# Recognition of PhoP by an antibody Fv

The starting design was an antibody Fv directed at PhoP, the alkaline phosphatase synthesis transcriptional regulatory protein of Bacillota.

Target sequence: MIESVLAALKTGRNIYCDEKNINPLKMHYGDIVILLATRELFRKQKKIDLSFTEFEILHLLMRSPGRVFSKEQIYDIIWNEPYSGDYNVVMRHICNIREKIEDDPRHPVYIQTVRGVGYRFNGNLGSE

Starting design: VH: EVKLVESGEGLVKPGGSLKLSCAASGFNFGNFEMSWVRQTPEKRLDWVAYISDDGSEQYYADTVKGRFTISRDNARNTLYLQMSSLKSEDTAMYYCTRDRILSLGLLHSVWGTGTTVTVSS VL: DIVMTQSQKFMSTSVGDRVSVTCKASQNIYSHLAWYQQKSGQSPKVVIYSANRRASGVPDRFTGSGSGTDFTLTISNVQSEDLAEYFCHQYYNLPSTFGGGTKLEIK

Folding the sequences together gives this model.
């Protein structure tokens, strides 16, 4: 997923030609849009306020739609510090994100749980 | 704990070749994007090359494109930089870095100890 | 390429003082800026990222500020162990680019 986001921006021929006409990195799946330059999230064109860590987790999952990340992987990548032995902090952050972006957090469309394995961003939403 | 150790230092003549290695330990190497960053004798820091976590994507600074190849072996937790057609301006301390992608650019969050490449006639 | 400029190559200060290192980007990089500390004989270490967030283990006396094109690293209550060179770095776009460095000397 990271390569397809970077490839889309790079195939514009001008992305790294001094960046004088900056086009913000935009990711669009379903009703969700993130803007990486400003670290903004929109759902159905309404701004959603995420914490720094919530945004980082969402971005990590959105970079690779359909890829499953375990709680351990998410913690390892996002917290970048010695593990404290409580991966429940990951689950709490996922819960908080779902409360903000899902119509029904109990039946999530965007951030899916893969039982016994971890979490993924839904690979069937299609990008625009 | 988290460690990145480069090796392959050398003194080479212009036009020569050298391969650098970076041994990673203390973290799940396959979860992270990696870069090579170099520091010239004048202390200038230059990003050199990037490789994605699965090795499928690489980017190079214009100054090394076509001459350097970044690669990784996730089974051996090792990052590589194959350098060819070396020039005197390639003289530097070479660091491997564990990266974090927060935008299109790369935050070099963990740095190795460095290995020296000297290109001199 | 985005050019990062640190206009002061050297700065001298005393223990207990407050010092500010400045950095200017040639274009808007929003808050995608890091500050690195490099002590003599060591590799660089991130002290600030996202313009104003301290990396783990970095003392409270290090603060980052600014957005857009103008950025500042402020060290309050300077300690002798803060003797180092400080580099700003943009990670907004590839190629990631660094400032030329500011060497801080402690008397």
């Amino acid at each position: 997923m990271i390569e397809s986001v970077l490839a889309a921006l790079k195939t514009g021929r001008n992305i790294y030609c001094d960046e004088k006409n900056i086009n913000p990195l935009k990711m669009h799946y379903g009703d969700i849009v993130i803007l990486l330059a400003t670290r903004e999230l929109f759902r159905k064109q309404k701004k959603i306020d995420l914490s720094f860590t919530e945004f980082e987790i969402l971005h990590l999952l959105m970079r690779s739609p359909g890829r499953v990340f375990s709680k351990e992987q998410i913690y390892d990548i996002i917290w970048n510090e010695p593990y404290s032995g409580d991966y429940n902090v990951v689950m709490r952050h996922i819960c908080n994100i779902r409360e903000k972006i899902e119509d029904d957090p109990r039946h999530p469309v965007y951030i899916q749980t893969v039982r016994g394995v971890g979490y993924r961003f839904n690979g069937n939403l299609g990008s625009e | 704990e988290v460690k990145l150790v480069e090796s392959g230092e050398g003194l080479v003549k212009p036009g020569g070749s050298l391969k650098l290695s970076c041994a990673a330990s203390g973290f799940n190497f396959g979860n992270f994007e990696m870069s090579w960053v170099r520091q010239t004798p004048e202390k200038r820091l230059d990003w050199v090359a990037y490789i994605s976590d699965d090795g499928s994507e690489q980017y190079y600074a214009d100054t090394v494109k076509g001459r350097f190849t970044i690669s990784r072996d996730n089974a051996r937790n090792t990052l590589y930089l194959q350098m060819s057609s070396l020039k005197s301006e390639d003289t530097a301390m070479y660091y491997c870095t564990r990266d974090r992608i927060l935008s299109l650019g790369l935050l070099h969050s963990v740095w190795g100890t460095g290995t020296t490449v000297t290109v001199s006639s | 390429d985005i050019v990062m400029t640190q206009s002061q190559k050297f700065m001298s200060t005393s223990v207990g003082d407050r010092v500010s290192v400045t950095c200017k980007a040639s274009q808007n990089i929003y808050s995608h800026l890091a500050w690195y500390q490099q002590k003599s004989g060591q590799s660089p270490k991130v002290v600030i990222y996202s313009a104003n967030r301290r990396a783990s283990g970095v003392p409270d006396r290090f603060t980052g500020s600014g957005s857009g094109t103008d950025f500042t690293l402020t060290i309050s209550n300077v300690q002798s162990e803060d003797l180092a060179e400080y580099f700003c770095h943009q990670y907004y776009n590839l190629p990631s680019t660094f400032g030329g460095g500011t060497k801080l000397e402690i008397k």

Residues are numbered sequentially along each chain; antibody residues are marked VH or VL. All structures and effects on binding were computed with a model, and none was measured.

VH lay against a helical part of PhoP. VH Asn31 and Phe32 met target Gln73, Asp76 and Ile77, VH Glu33 and Asp53 formed salt bridges with Arg63 and Arg67, and CDR-H3 reached Asn80, Arg63 and Leu25. VL covered the target loop at Ala37 and Thr38 and gathered three side chains around Phe52. Each mutant was built on the best design so far, called the reference, and compared with it.

## The Ala37 loop and the Asp76 helix

VL Y92R replaced a CDR-L3 tyrosine that rested on target Ala37. The modelled interface deteriorated sharply, and no reliable pose emerged. A flexible, charged side chain was probably a poor substitute for a ring beside this small nonpolar residue.

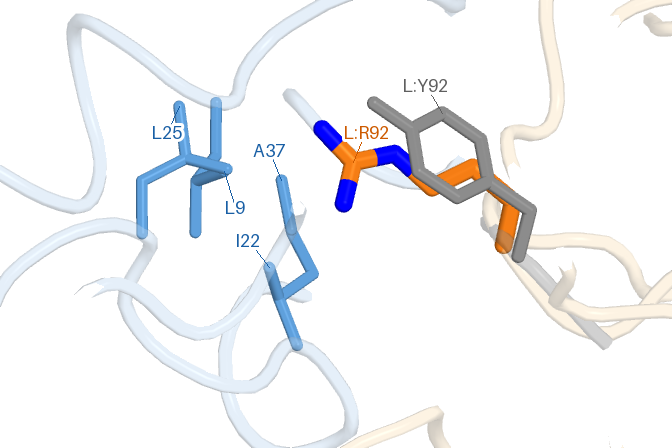
VL Y92R near target Ile22, Leu25 and Ala37, with the old side chain gray, the new one orange and target residues blue. Dashes in these pictures mark polar contacts in a single prediction; the text follows the consensus of the predictions, so the two can differ.

VH F32A/S103E changed a CDR-H1 ring lying against target Asp76 and Ile77 and a CDR-H3 serine that grazed Leu36. This mutant was expected to be a much weaker binder, and could not be placed with confidence. Either the lost ring or the new charge near Leu36 could have been responsible.

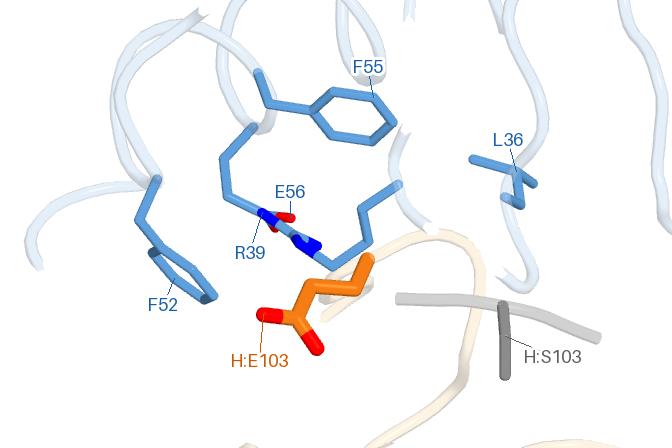
VH S103E, laid onto the earlier design's pose, near target Leu36, Arg39, Phe52 and Glu56.

## Around Ile22 and Leu25

VH Y59F removed the hydroxyl from a CDR-H2 tyrosine that had no stable contact with PhoP. The modelled interface improved. Phe59 lay against target Glu19 and Ile22, while VH Tyr50 gained contact with Ile22 and VL Leu94 with Lys20. Without a hydroxyl to keep solvated, the ring could presumably settle more easily against the isoleucine. This mutant became the reference.

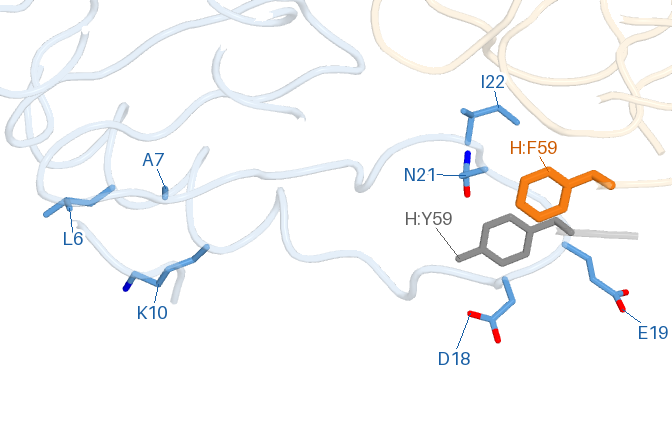
VH Y59F with target Glu19, Asn21 and Ile22 among the surrounding residues.

VL R53I/N93W altered a CDR-L2 arginine lying on target Phe52 and a CDR-L3 asparagine hydrogen-bonded to Asn21. The modelled interaction got weaker. Ile53 still met Phe52, and Trp93 reached Pro24 and Leu25, but the Fv shifted. Despite some new contacts, VH Tyr50 left Ile22 and VH Arg100 left Ile78 and Asn80. The added nonpolar surface apparently did not compensate, though this pair alone could not show which mutation mattered.

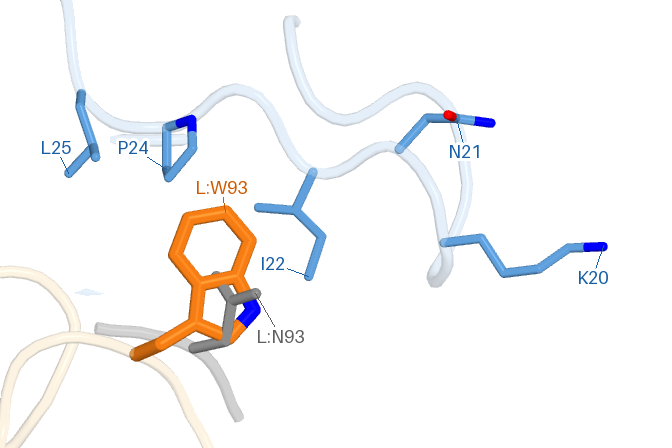
VL N93W beside target Asn21, Pro24 and Leu25.

VH Y50Q/VL Y92E exchanged two tyrosines, the first in contact with target Ile22 and the second now only brushing Lys20, Asn21, Leu25 and Ala37. A large deterioration of the modelled interface followed, leaving no trustworthy pose. Polar replacements plausibly suited these partly nonpolar surroundings poorly, but their separate effects were unknown.

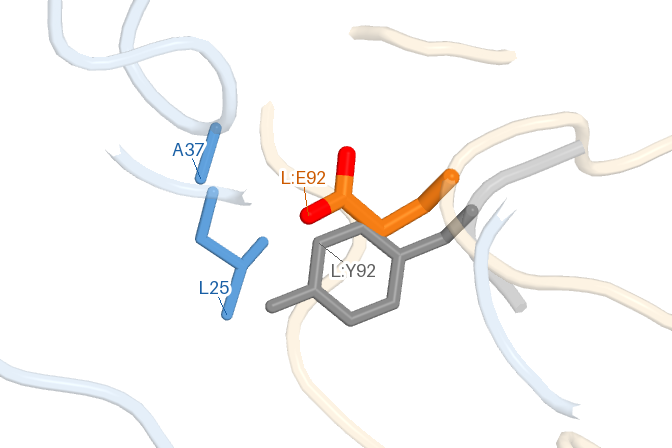
VL Y92E, superposed on the earlier design's pose, with target Leu25 and Ala37.

## CDR-H3 at Asn80 and Leu36

VH R98Y replaced the arginine at the base of CDR-H3 that hydrogen-bonded to target Asn80. The mutant was expected to bind far more weakly, and its position on PhoP was uncertain. Tyrosine probably could not reproduce the reach and hydrogen bonding of arginine, whose charge may also have suited nearby Asp76 and Glu81.

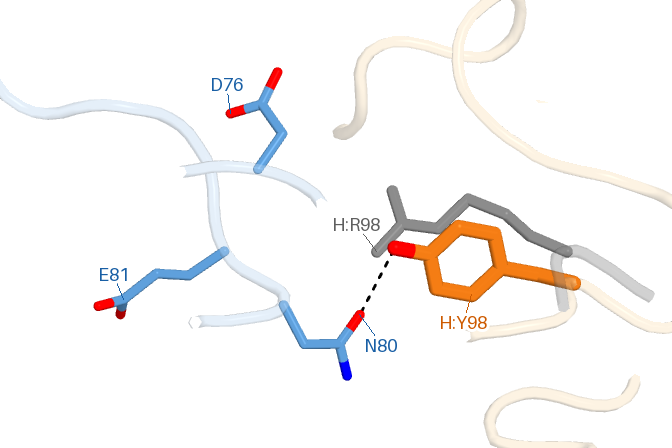
VH R98Y near target Asp76, Asn80 and Glu81.

VH L104Y enlarged a leucine nestled against target Leu25, Leu36 and Ala37. The modelled interaction weakened. Tyr104 kept the two leucine contacts but lost Ala37, and VH Leu106 came away from Ile22. This hydrophobic patch seemed to fit a branched aliphatic group better than a longer, polar-tipped ring.

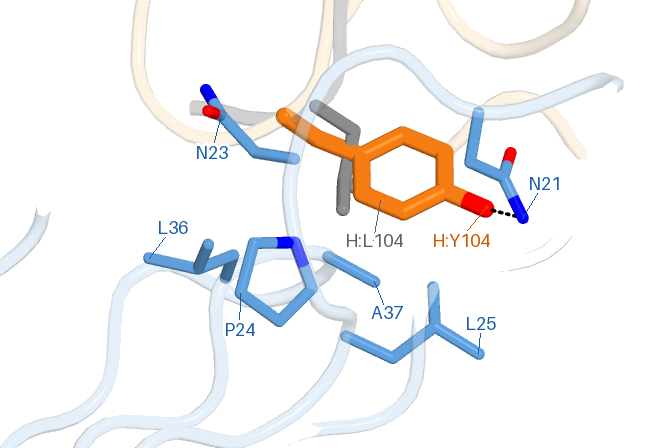
VH L104Y among target Leu25, Leu36 and Ala37.

## The light chain at Ala37 and Phe52

In VL H32L/R53Q, the outgoing CDR-L1 histidine had contacted target Ala37 and the arginine Phe52. The modelled interface deteriorated greatly. Gln53 stayed on Phe52, but Leu32 hardly reached Ala37 and the pose moved. VH Tyr50 lost Ile22, VH Leu104 lost Ala37, and the backbone hydrogen bond from VH Ser103 to Asn23 disappeared. One or both original residues may therefore have helped position VH as well as VL.

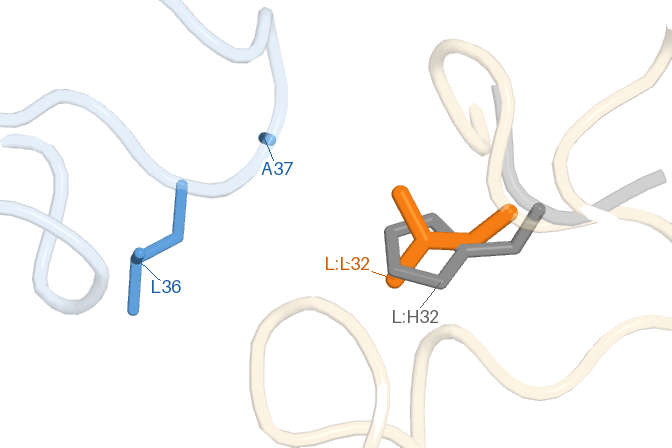
VL H32L next to target Leu36 and Ala37.

VL S50D put a carboxylate in place of a CDR-L2 serine that touched target Phe52. The result was expected to be a much weaker binder, even though Asp50 formed a salt bridge with Arg39. Contacts in VH were redistributed: Leu102 and Ser103 engaged the target around Phe55 and Glu56, while Ser103 lost Leu36, Leu104 lost Leu25 and Asn31 lost Ile77. The ion pair probably did not repay the lost packing and the cost of desolvating a charge beside Phe52.

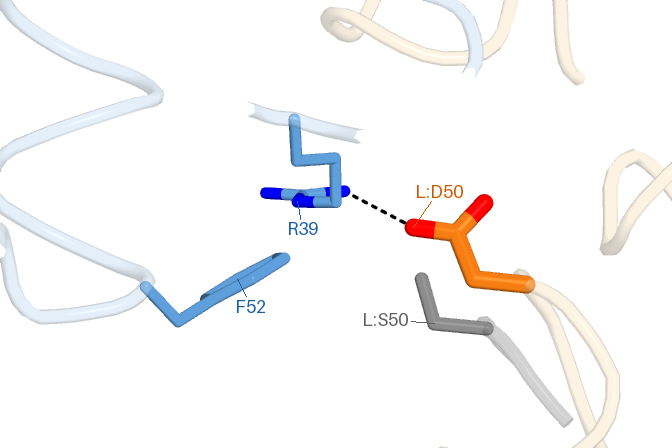
VL S50D with target Arg39 and Phe52.

## The heavy chain at Asp76 and Arg67

VH F32Y added a hydroxyl to the ring resting on target Asp76 and Ile77. The modelled interaction became far weaker. Tyr32 hydrogen-bonded to Asp76 in place of the earlier packing, and the Fv shifted, separating VH Asn31 from Ile77, Tyr50 from Ile22 and Ser103 from Asn23. Together with the earlier alanine-containing mutant, this suggested a site fitted closely to phenylalanine.

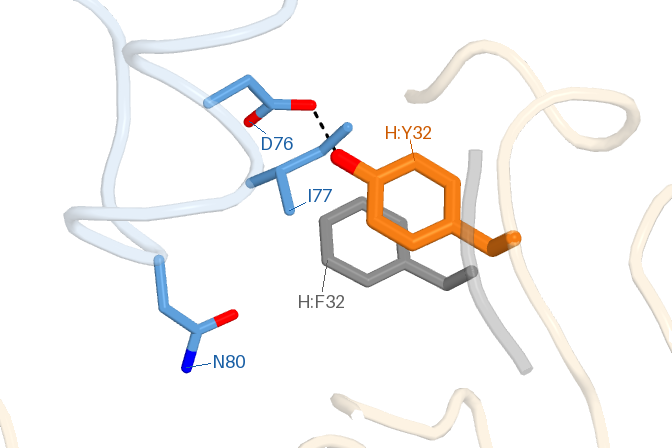
VH F32Y beside target Asp76, Ile77 and Asn80.

VH D53Y replaced the CDR-H2 aspartate that formed a salt bridge with target Arg67. The modelled interaction got stronger. Tyr53 both hydrogen-bonded to the arginine and lay against it, although VH Tyr50 lost Ile22 and VH Ser103 lost Leu36. A ring can cover an arginine side chain while keeping a polar contact, which may have been worth more than the ion pair. The mutation was carried forward with VH Y59F in the new reference.

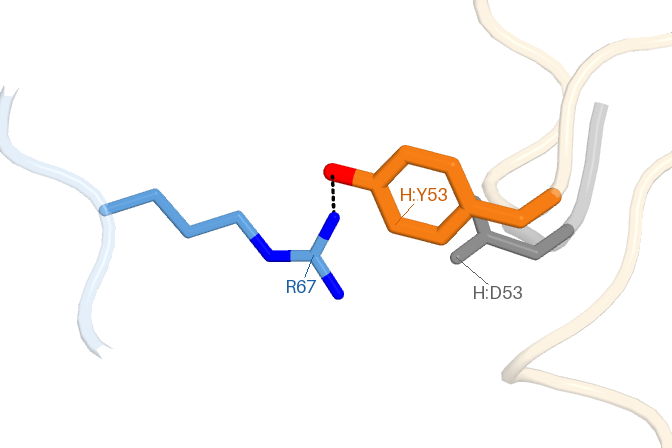
VH D53Y and target Arg67.

## Lys20 and the Phe52 helix

VL S50A/L94Q changed the serine, by now only skimming target Phe52, and a CDR-L3 leucine that contacted Lys20 and Ile22 and shared a backbone hydrogen bond with Lys20. The modelled interface was essentially unchanged, so the reference stayed. Ala50 met Phe52, and Gln94 preserved the leucine's contacts while adding a hydrogen bond to the Glu19 backbone. VH Ser103 regained Leu36, but VL Asn93 lost Lys20. Both mutations seemed tolerated, unless their effects cancelled.

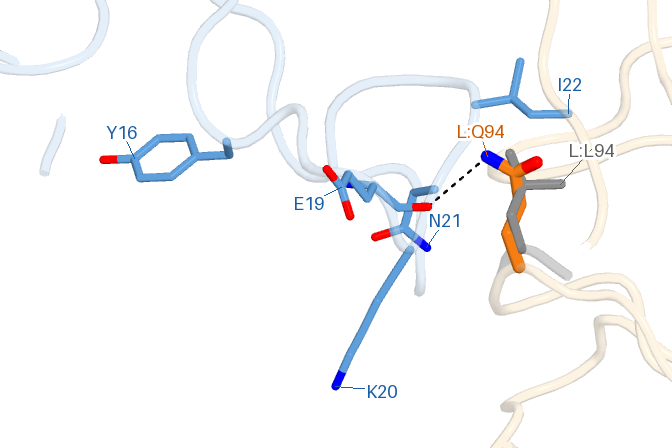
VL L94Q along target Glu19, Lys20, Asn21 and Ile22.

VL R53I, this time alone, again replaced the arginine on target Phe52. The modelled interface deteriorated. Ile53 remained against the ring, while VL Leu94 lost contact with Lys20. These contacts did little to explain the result. Arginine's long, flat-ended cationic side chain may have suited the aromatic ring better, consistent with the poorer showing of both earlier double mutants that removed it.

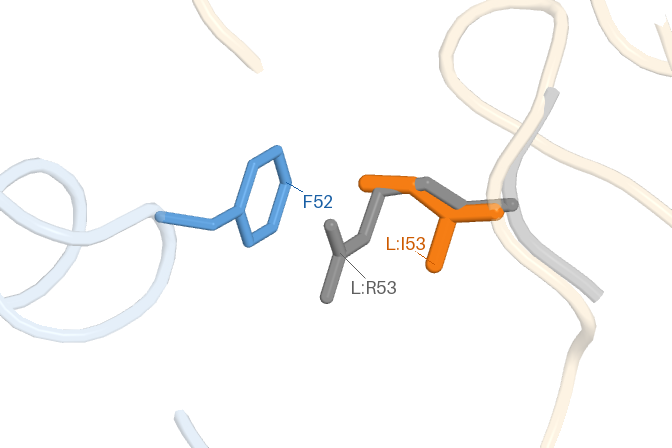
VL R53I against target Phe52.

VH L102M lengthened a CDR-H3 residue in only glancing contact with target Phe52 and Glu56. The mutant was expected to be a weaker binder. Met102 packed against both, and in a shifted pose VH Arg100 formed a salt bridge with Glu56. However, Arg100 left Asn80, VH Phe59 left Ile22, and VH Ser103 lost its backbone bond to Asn23. The closer local fit appeared to come at the expense of contacts elsewhere.

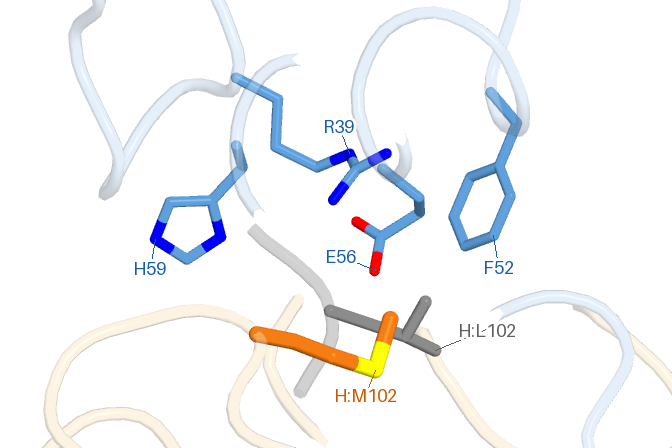
VH L102M near target Arg39, Phe52, Glu56 and His59.

## The Asn21–Ile22 loop

VH L106F/VL Y92F altered a CDR-H3 leucine touching target Ile22 and the tyrosine whose backbone now hydrogen-bonded to Asn21. The modelled interface improved. Both phenylalanines retained those contacts; VH Ile101 also reached Ile22 and VH Leu102 settled on Glu56, while VL Leu94 lost Ile22. A broader nonpolar face at VH 106, a ring without a hydroxyl at VL 92, or both may have helped. The pair was kept in the new reference.

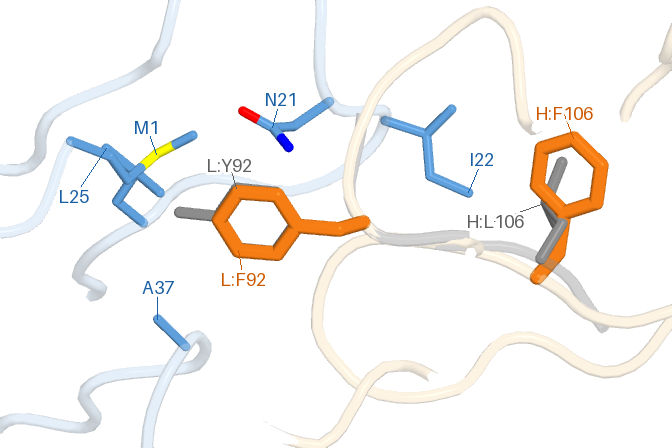
VH L106F/VL Y92F around target Asn21, Ile22, Leu25 and Ala37.

## The CDR1 loops

VH N31D introduced a charge at an asparagine that hydrogen-bonded to target Gln73 and touched Ile77. The modelled interaction held about level, and the mutation was not retained. Asp31 kept the bond to Gln73 and added a salt bridge with Arg67, but no longer touched Ile77. The gain and loss probably balanced.

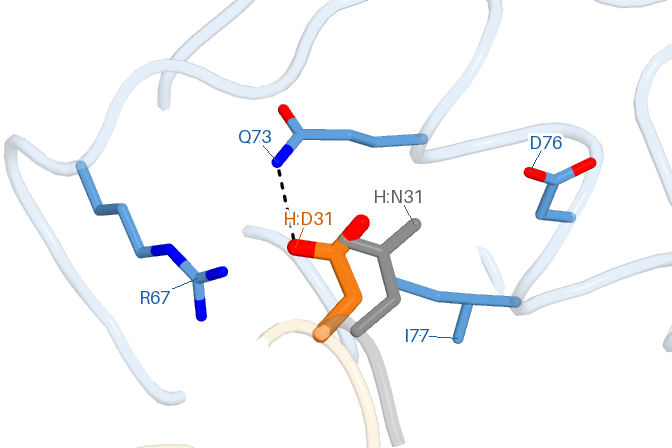
VH N31D among target Arg67, Gln73, Asp76 and Ile77.

VL L33V shortened a CDR-L1 residue with no persistent target contact. Predicted binding was much the same, and the reference stood. Val33 made no stable contact either, so the interface presumably had little sensitivity to this conservative change.

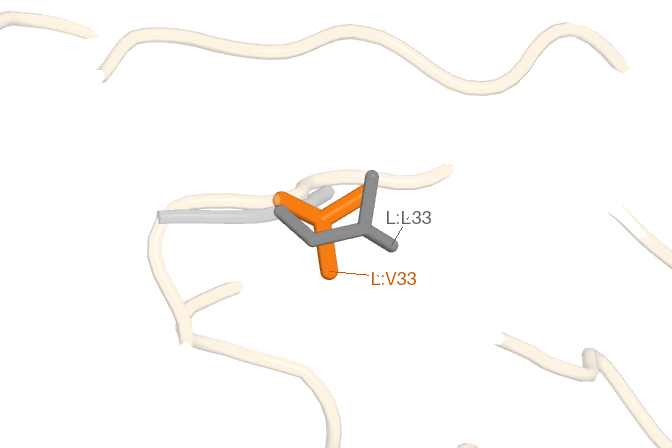
VL L33V, with no target residue near enough to be drawn.

## The interface as a whole

The best design carried VH D53Y/Y59F/L106F and VL Y92F. It was expected to be a much stronger binder than the starting Fv, and its interface was predicted with confidence.

Final design: VH: EVKLVESGEGLVKPGGSLKLSCAASGFNFGNFEMSWVRQTPEKRLDWVAYISYDGSEQFYADTVKGRFTISRDNARNTLYLQMSSLKSEDTAMYYCTRDRILSLGFLHSVWGTGTTVTVSS VL: DIVMTQSQKFMSTSVGDRVSVTCKASQNIYSHLAWYQQKSGQSPKVVIYSANRRASGVPDRFTGSGSGTDFTLTISNVQSEDLAEYFCHQYFNLPSTFGGGTKLEIK

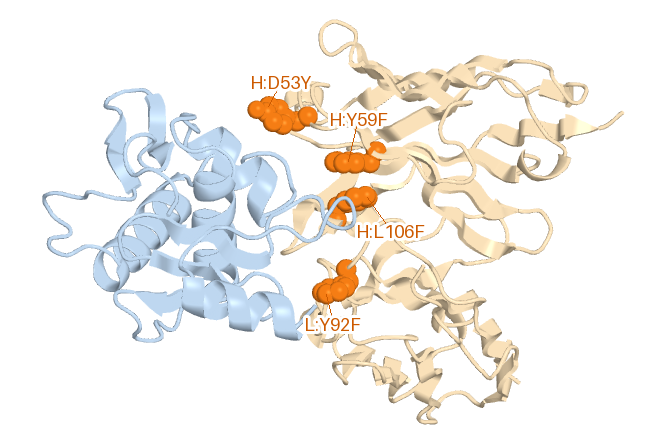
The whole final complex, with PhoP pale blue, the Fv pale orange and side chains that differ from the start as orange spheres.

The predictions favored nonpolar and aromatic cover for target Ile22, supplied by VH Tyr50, Phe59, Ile101 and Phe106. Backbone hydrogen bonds from VH Ser103 and Leu104 and VL Phe92 and Leu94 held the loop from Lys20 to Asn23. Leucine at VH 104 suited the patch of Leu25, Leu36 and Ala37, with VL Tyr30 and His32 on Ala37 and an uncharged ring preferred at VL 92.

Elsewhere, the predictions favored phenylalanine at VH 32 on Asp76 and Ile77, tyrosine at VH 53 on Arg67, and arginines at VH 98 for Asn80 and VL 53 for Phe52. A small neutral residue suited VL 50, while VH 31 and VL 33 and 94 appeared more permissive.

They argued against charge at VL 50 or 92, tyrosine at VH 32, 98 or 104, and methionine at VH 102. A new salt bridge or hydrogen bond was no assurance of stronger predicted binding, especially when it came with a loss of established packing around Ile22, Leu25 or Ile77.